An arginine sits on a helix beside a patch of hydrophobic side chains in our target, the ferric uptake regulator (Fur family) of Leeuwenhoekiella palythoae. The binder is a 116-residue nanobody. Nothing here is measured in a lab: every structure and outcome is a computer prediction.

Target sequence: MNSSEHILLNSKLRPTAMRILIFSFLRKHRQALTITDIESEFQKVSRSTVLRTIKTFEKKGLIHAIIDDSKYLKYALNDPNQPEHQNHLHLNCLSCNHTYCMYNYTLPQISIPPRYHVKTTQILVKGICDICQIK

Starting nanobody: QVQLQESGGGLVQPGGSLRLSCAASGDTFWITETGWYRQSPGKQRELVATITPGGDTKHVYSVKGRFTISRENAKNAWYLQMNSLKPEDTGVYYCHAKIIWEPDSWGQGTQVTVSS

The predicted pose of the binder on its target:
């Protein structure tokens, strides 16, 4: 029921055809996606256009970047109901190499010396995803 | 699309127990917080309990200590164990799910009747 057009409008973004297509693609896939993954889906779209769109989505809080030991950043949807100081738990599957967000999990409390100002915390878990466990 | 189906309601005497089950089907990956609501005759639907995928729970004060929400992520199911039931617990119970960037999903409801 929530169209990508509606979500983009509510985030104060003009819902251009490209923004609708890329955001809809991100919504269709469980795994986090690289710029190359998105570029490959839309063969007539330049890499610079994809990069610009992803940066805009990140700035508007629609998606976040993931670092998972691969060479390139991956991007996944934010949960709109979560606080801005995002603590993220991610699973990297050793079988398929996909990376998934684990939404609504409480991270352990980590003691940081008081002279540092923590902005975000991300934890990467390596294991086998549900899809690969079946096959 | 996510579809929810409740089961386990019925008629029980005061002090008795019931266990409600909710099964989710469809594109369940995007389900986050889940829970149970109830609607008593002549009243508005109200929250009973919630549970996150990580197992963090919240129960409304009137059921705390008597009701326990639980969740089986692998089965896309969550449950409400209702003990020490009272006549004021009578109502239609709805399972509920929050879905990332989608409207919430609701079950059709299951009747719970506590009658002396």
């Amino acid at each position: 029921m929530n169209s990508s057009e509606h979500i983009l409008l509510n985030s104060k973004l003009r819902p251009t055809a490209m923004r609708i297509l890329i955001f809809s693609f991100l919504r269709k896939h469980r795994q986090a996606l690289t710029i190359t993954d998105i570029e490959s889906e839309f063969q007539k779209v330049s890499r610079s256009t994809v990069l610009r769109t992803i940066k805009t989505f990140e700035k508007k809080g629609l998606i976040h970047a993931i670092i998972d030991d691969s060479k390139y950043l991956k991007y996944a949807l934010n949960d709109p109901n979560q606080p801005e100081h995002q603590n993220h738990l991610h699973l990297n599957c050793l079988s398929c190499n996909h990376t998934y967000c684990m939404y609504n999990y409480t991270l352990p409390q980590i003691s940081i010396p008081p002279r540092y100002h923590v902005k975000t915390t991300q934890i990467l878990v390596k294991g086998i995803c549900d899809i690969c466990q079946i096959k | 699309q996510v579809q929810l189906q409740e089961s386990g309601g019925g008629l029980v005497q005061p002090g008795g127990s019931l266990r409600l089950s909710c099964a989710a089907s469809g594109d369940t990956f995007w389900i986050t917080e889940t829970g149970w609501y109830r609607q008593s005759p002549g009243k508005q639907r109200e929250l009973v309990a919630t549970i996150t995928p990580g197992g963090d729970t919240k129960h409304v004060y009137s059921v705390k200590g008597r009701f326990t929400i639980s969740r089986e992520n692998a089965k896309n199911a969550w449950y409400l164990q209702m003990n020490s039931l009272k006549p004021e617990d009578t109502g239609v119970y709805y399972c509920h799910a929050k879905i990332i960037w989608e409207p919430d999903s609701w079950g059709q409801g299951t009747q719970v009747t506590v009658s002396s």

Numbering runs sequentially along each chain, not by an antibody scheme, and all edits are to the binder.

That arginine is the target's Arg27. At the start it forms a salt bridge with the binder's Glu102 in CDR3, while neighbouring Trp101 lies against the target's Ile7, Phe23, Leu62, Leu77 and Pro80. CDR1 meets the target around Arg30, and CDR2 runs along its Asn104 to Thr106 loop. The starting design is the first running best.

## Variant 1: positions 29 and 102

What happens with Phe29 to Tyr in CDR1 and Glu102 to Asp in CDR3? Predicted binding is stronger, and this becomes the running best.

Phe29 rests on the target's Arg30 and Tyr100. Tyrosine keeps those contacts, reaches the target's Tyr103 and, with its added hydroxyl, hydrogen-bonds to the target backbone at Arg30 and Cys101. The shorter Asp102 retains the salt bridge to the target's Arg27, while gaining contact with Met1 and a hydrogen bond to the Asn2 backbone. Either edit could account for the gain.

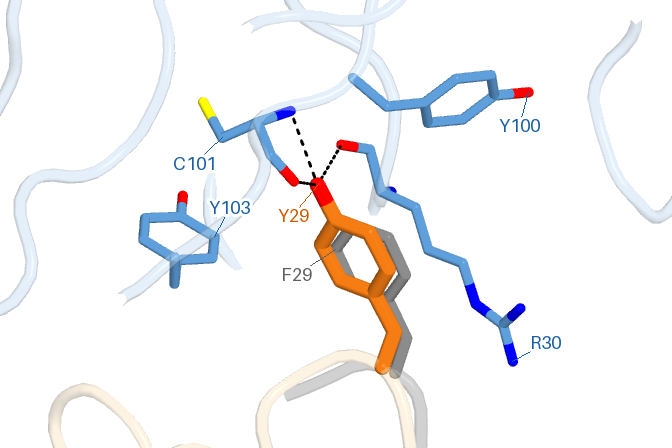
Phe29 to Tyr, with the old side chain gray, the new one orange and the target's Arg30, Tyr100, Cys101 and Tyr103 blue. In every panel, a dashed line is a polar contact in that particular model; some don't hold up in repeat predictions, and the text doesn't count them.

## Variant 2: both prolines

How do Pro53 to Phe in CDR2 and Pro103 to Asn in CDR3 fare? They give weaker predicted binding.

Pro53 touches the target's Asn104 and Tyr105, but phenylalanine keeps only Tyr105. Asn103 holds the target's Asn2 and lets go of Met1. The binder's Asp102 also loses its salt bridge, perhaps because the rigid proline next door helps aim it.

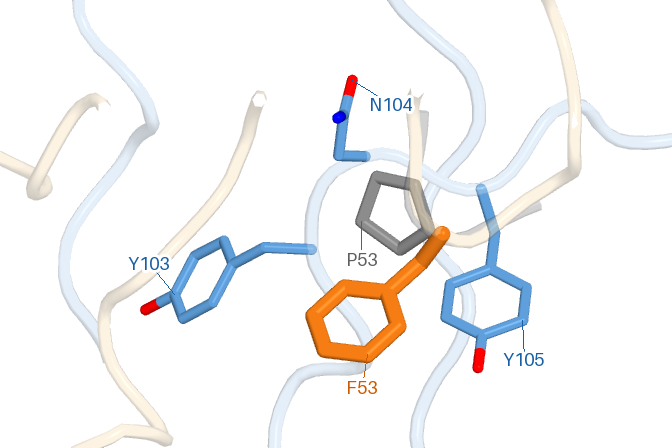
Pro53 to Phe beside the target's Tyr103, Asn104 and Tyr105.

## Variant 3: positions 27 and 102

What follows from Asp27 to Lys in CDR1 with Asp102 to Thr? Predicted binding is much weaker.

Each aspartate pairs with a target arginine, Asp27 with Arg30 and Asp102 with Arg27. Lysine brings a like charge and finds no stable contact, while neutral threonine only grazes the target's Asn2 and Arg27. Losing both salt bridges is a likely cause.

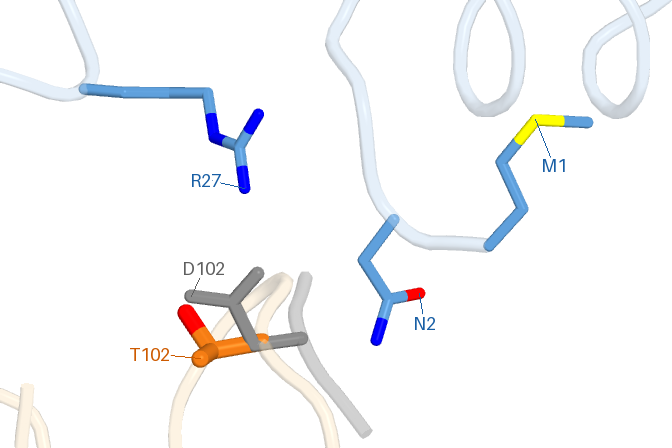
Asp102 to Thr with the target's Met1, Asn2 and Arg27.

## Variant 4: positions 53 and 102

What about Pro53 to Val and Asp102 to Ser? Binding is predicted to be weaker.

Valine keeps the target's Tyr105 but not Asn104, although the binder's Thr32 backbone picks up a hydrogen bond there. Serine, uncharged, hardly reaches the target's Asn2 and Arg27, so the salt bridge is gone.

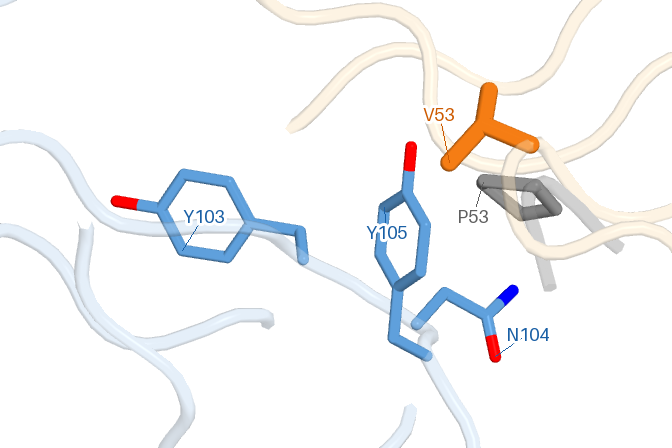
Pro53 to Val near the target's Tyr103, Asn104 and Tyr105.

## Variant 5: positions 54, 102 and 103

How does the design respond to Gly54 to Ser in CDR2, Asp102 to Ser and Pro103 to Gly? The prediction is weaker binding.

Gly54 scarcely meets the target, whereas Ser54 contacts its Tyr105 and hydrogen-bonds to the Thr106 backbone. In CDR3, however, Ser102 offers the target's Arg27 only a neutral hydrogen bond, and Gly103 gives up the packing on Met1 and Asn2. These losses seem to outweigh the gain.

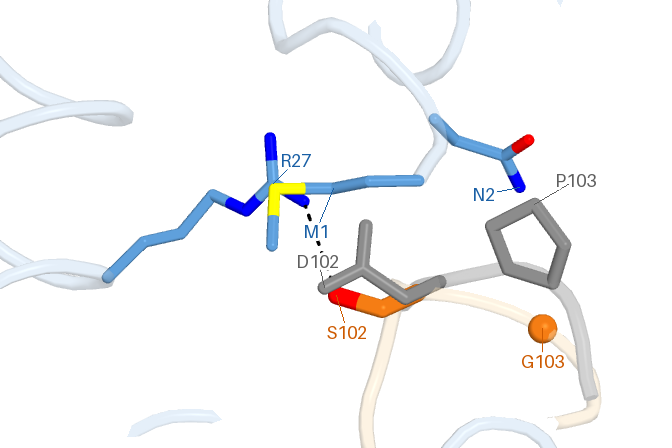
Asp102 to Ser and Pro103 to Gly with the target's Met1, Asn2 and Arg27.

## Variant 6: positions 29, 52 and 103

What do Tyr29 to Phe, Thr52 to Asn in CDR2 and Pro103 to Thr do together? Predicted binding weakens.

Phenylalanine preserves the ring contacts but has no hydroxyl to bond with the target backbone. Asn52 loosens contact with the target's Asn104, as Thr103 does with Met1 and Asn2, and the binder's Asp102 loses its salt bridge. No single loss can be assigned the blame.

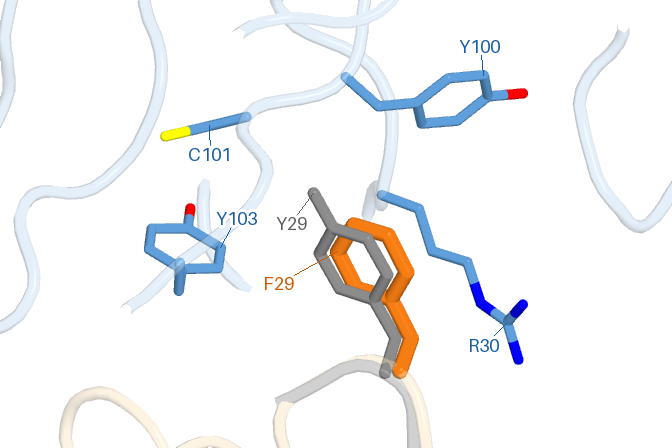
Tyr29 to Phe among the target's Arg30, Tyr100, Cys101 and Tyr103.

## Variant 7: positions 32 and 53

Where do Thr32 to Gln in CDR1 and Pro53 to Ile lead? To much weaker predicted binding.

In the running best, Thr32 rests on the target's Tyr103, and Pro53 on Asn104 and Tyr105. Both replacements are larger and might crowd this loop, but the variant has no reliable modelled position to check that against.

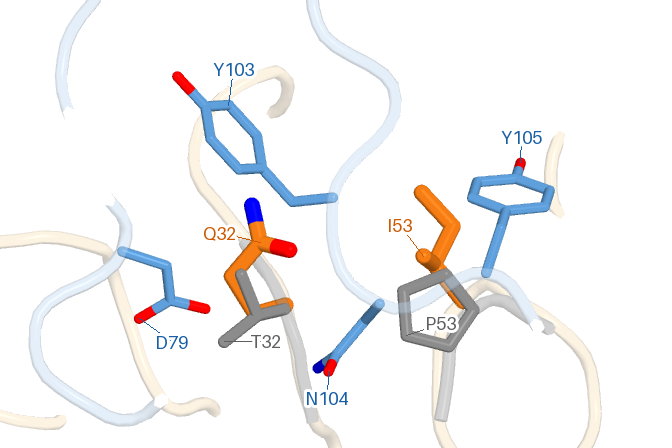
Thr32 to Gln and Pro53 to Ile with the target's Asp79, Tyr103, Asn104 and Tyr105.

## Variant 8: positions 29 and 53

What is the effect of Tyr29 to Thr and Pro53 to Leu? Predicted binding comes out weaker.

Threonine still touches the target's Arg30, but seems too short to reach Tyr100 and Tyr103 or make tyrosine's hydrogen bonds. Leu53 contacts only the target's Tyr105. The binder's Trp30 and Thr52 gain hydrogen bonds, while its Asp27 loses its salt bridge.

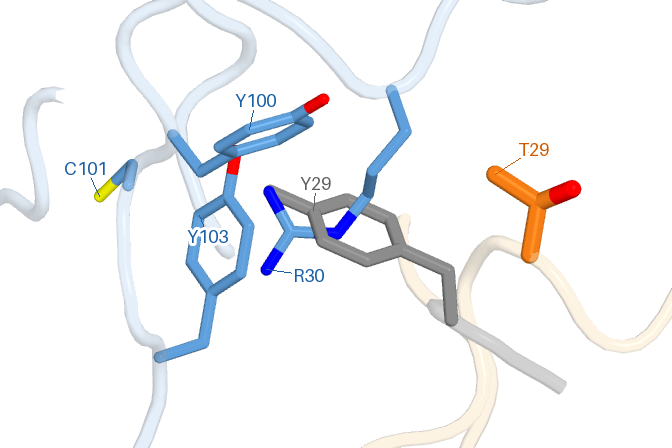
Tyr29 to Thr with the target's Arg30, Tyr100, Cys101 and Tyr103.

## Variant 9: positions 53 and 100

How do Pro53 to Ala and Ile100 to Thr in CDR3 turn out? Binding is predicted to be far weaker.

Ile100 lies against the target's Asp79 and Tyr103, and threonine offers less hydrophobic surface there. Alanine removes the ring that meets the target's Asn104 and Tyr105. The complex cannot be modelled with confidence, so the cause stays uncertain.

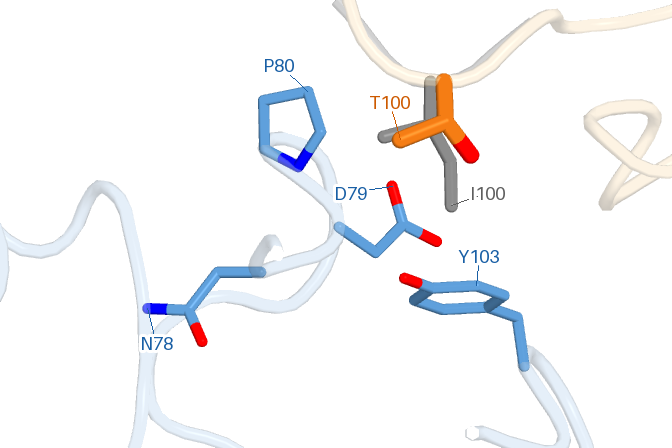
Ile100 to Thr beside the target's Asn78, Asp79, Pro80 and Tyr103.

## Variant 10: positions 32 and 103

What comes of Thr32 to Arg with Pro103 to Thr? Predicted binding is far weaker.

Arg32 keeps the target's Tyr103, reaches Asn104 and forms a salt bridge with Asp79, while Thr103 still contacts Met1 and Asn2. Yet the binder's Trp30, Thr52 and Asp56 lose their holds on the target's Tyr103, Asn104 and Thr106, respectively. The long arginine may push that loop away, so a new salt bridge need not mean a better interface.

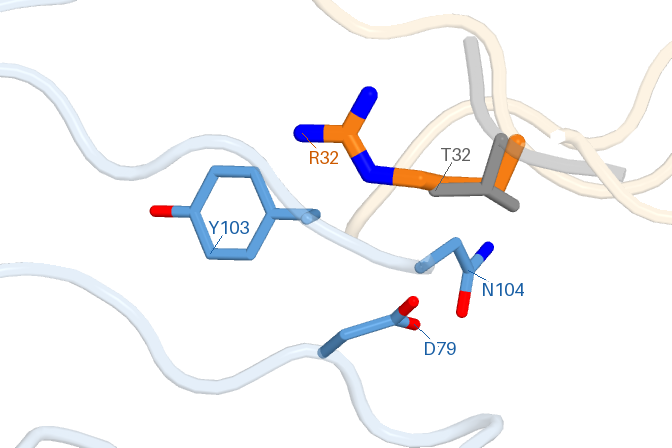
Thr32 to Arg with the target's Asp79, Tyr103 and Asn104.

## Variant 11: positions 29, 53 and 102

What if Tyr29 to Asn, Pro53 to Leu and Asp102 to Phe are combined? Much weaker binding is predicted.

The edits remove the ring that lies on the target's Arg30 and Tyr100, the proline against its Asn104 and the charge facing its Arg27. No trustworthy arrangement emerges, plausibly because all three CDRs are disturbed at once.

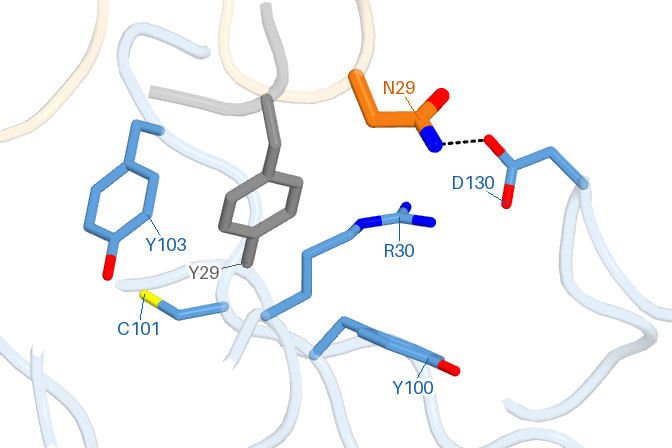
Tyr29 to Asn with the target's Arg30, Tyr100, Cys101, Tyr103 and Asp130.

## Variant 12: positions 53, 98 and 100

What results from Pro53 to Gly, plus Lys98 to Arg and Ile100 to Leu in CDR3? Predicted binding is stronger, and all three edits pass into the new running best.

Gly53 trades proline's packing for a backbone-to-backbone hydrogen bond with the target's Asn104. Glycine has a backbone NH that proline lacks, and no side chain to obstruct a close approach. Arg98 settles against the target's Asn81, which lysine only brushes. Leu100 keeps the target's Asp79 and Tyr103 and adds hydrophobic Leu77.

The binder's Thr34 also gains a hydrogen bond to the target's Asn104, although its Thr52 loses contact there and its framework Asn73 no longer bonds to the target's Tyr105. The edits' separate contributions are unknown.

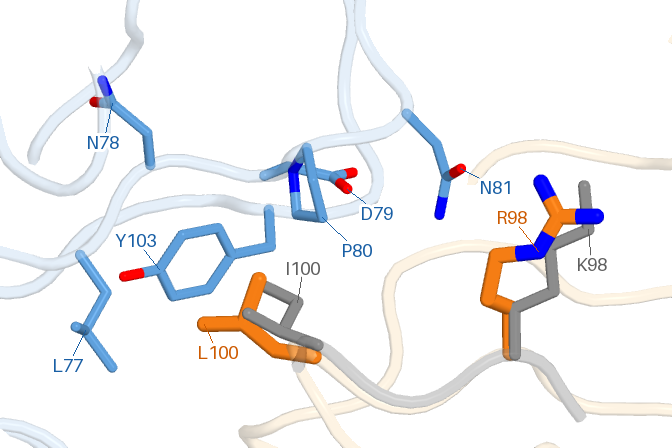
Ile100 to Leu and Lys98 to Arg with the target's Leu77 to Asn81 stretch and Tyr103.

## Variant 13: positions 30 and 53

How do Trp30 to Gln in CDR1 and Gly53 to Thr compare? They leave predicted binding much weaker.

Tryptophan's broad ring spans the target's Arg27, His29, Arg30, Leu77 and Tyr103, while glutamine just skims Arg27. Thr53 touches the target's Tyr105 but forfeits the backbone bond to Asn104. The binder's Asp27 loses its salt bridge and Tyr29 slips off the target's Tyr100, suggesting that Trp30 helps seat CDR1.

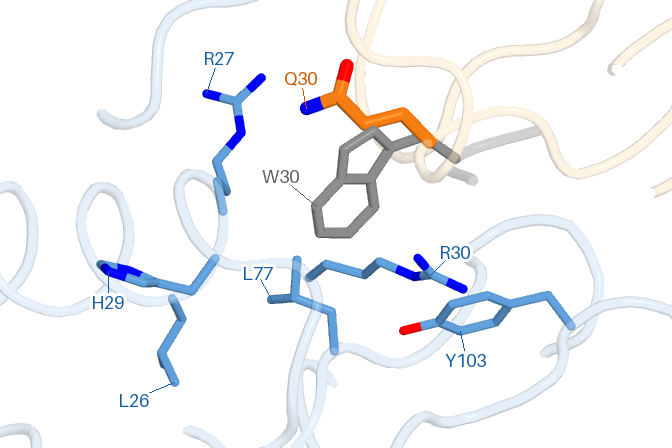
Trp30 to Gln among the target's Leu26, Arg27, His29, Arg30, Leu77 and Tyr103.

## Variant 14: positions 54, 56 and 100

What about Gly54 to Val and Asp56 to Ser in CDR2, with Leu100 to Asn? Predicted binding becomes far weaker.

Valine adds bulk near the target's Asn104 and Tyr105, serine replaces the hydrogen-bond partner of its Thr106, and asparagine puts a polar group where leucine meets its Leu77. Any of these could matter, as the variant cannot be placed reliably.

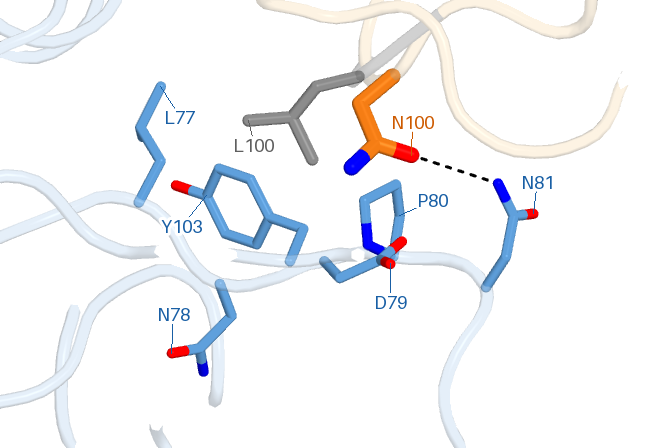
Leu100 to Asn beside the target's Leu77 to Asn81 stretch and Tyr103.

## Variant 15: positions 29, 51 and 100

What happens with Tyr29 to Arg, Ile51 to Trp in CDR2 and Leu100 to Glu? The prediction is much weaker binding.

In the running best's geometry, Arg29 would face the target's Arg30, and Glu100 its Asp79, both like-charge pairings. Tryptophan adds bulk where Ile51 hardly meets the target. Repulsion is plausible, but there is no dependable structure to confirm it.

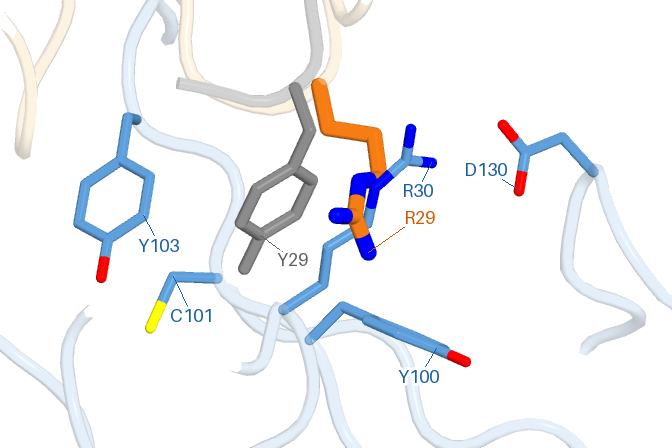
Tyr29 to Arg, laid onto the earlier design's pose, with the target's Arg30, Tyr100, Cys101, Tyr103 and Asp130.

## Variant 16: positions 31 and 56

What do Ile31 to Leu in CDR1 and Asp56 to His bring? Predicted binding is much weaker.

Ile31 lightly touches the target's Tyr103 and Asn104, and leucine has no lasting contact. His56 rests on the target's Thr106 without aspartate's hydrogen bond. The binder's Thr32 and Thr34 also lose their contacts, so Ile31 may help shape CDR1 despite touching so little.

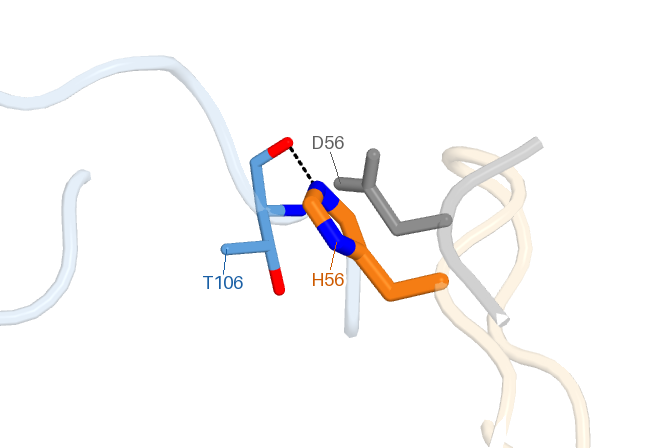
Asp56 to His beside the target's Thr106.

## What this target asks of a binder

Variant 12 is the best overall, with a confidently modelled interface and much stronger predicted binding than the start. It carries Phe29 to Tyr, Pro53 to Gly, Lys98 to Arg, Ile100 to Leu and Glu102 to Asp.

Final nanobody: QVQLQESGGGLVQPGGSLRLSCAASGDTYWITETGWYRQSPGKQRELVATITGGGDTKHVYSVKGRFTISRENAKNAWYLQMNSLKPEDTGVYYCHARILWDPDSWGQGTQVTVSS

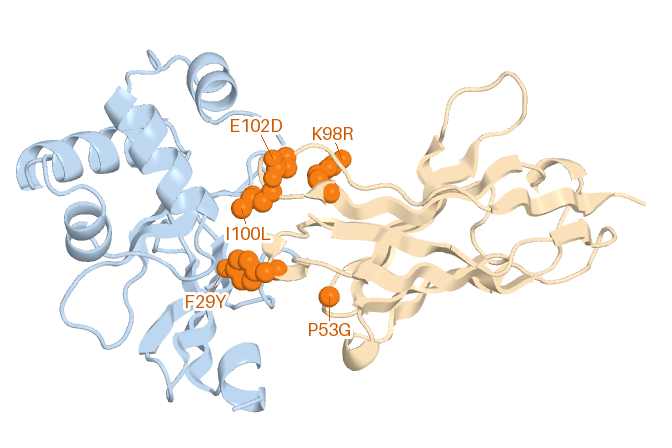
The final complex, with the target pale blue, the binder pale orange and side chains that differ from the start as orange spheres.

Since no edit is tested alone, these preferences are inferences. In CDR3, the predictions favor hydrophobic Leu100 against the target's Leu77 and Tyr103, Asp102 facing its Arg27, and Pro103 on its N-terminus, with Arg98 on its Asn81. The binder's Trp101 covers the hydrophobic patch, though it is never varied.

In CDR1 they favor acidic Asp27 opposite the target's Arg30, Tyr29 for both ring and hydroxyl, a broad aromatic Trp30 and compact Thr32. In CDR2 they favor Gly53 for backbone pairing with the target's Asn104, and Asp56 to hydrogen-bond with its Thr106.

They disfavor removing the acids or putting positive charges opposite the target's arginines, along with polar residues at binder position 100, bulk at 32 or 53, and loss of the aromatic rings at 29 and 30.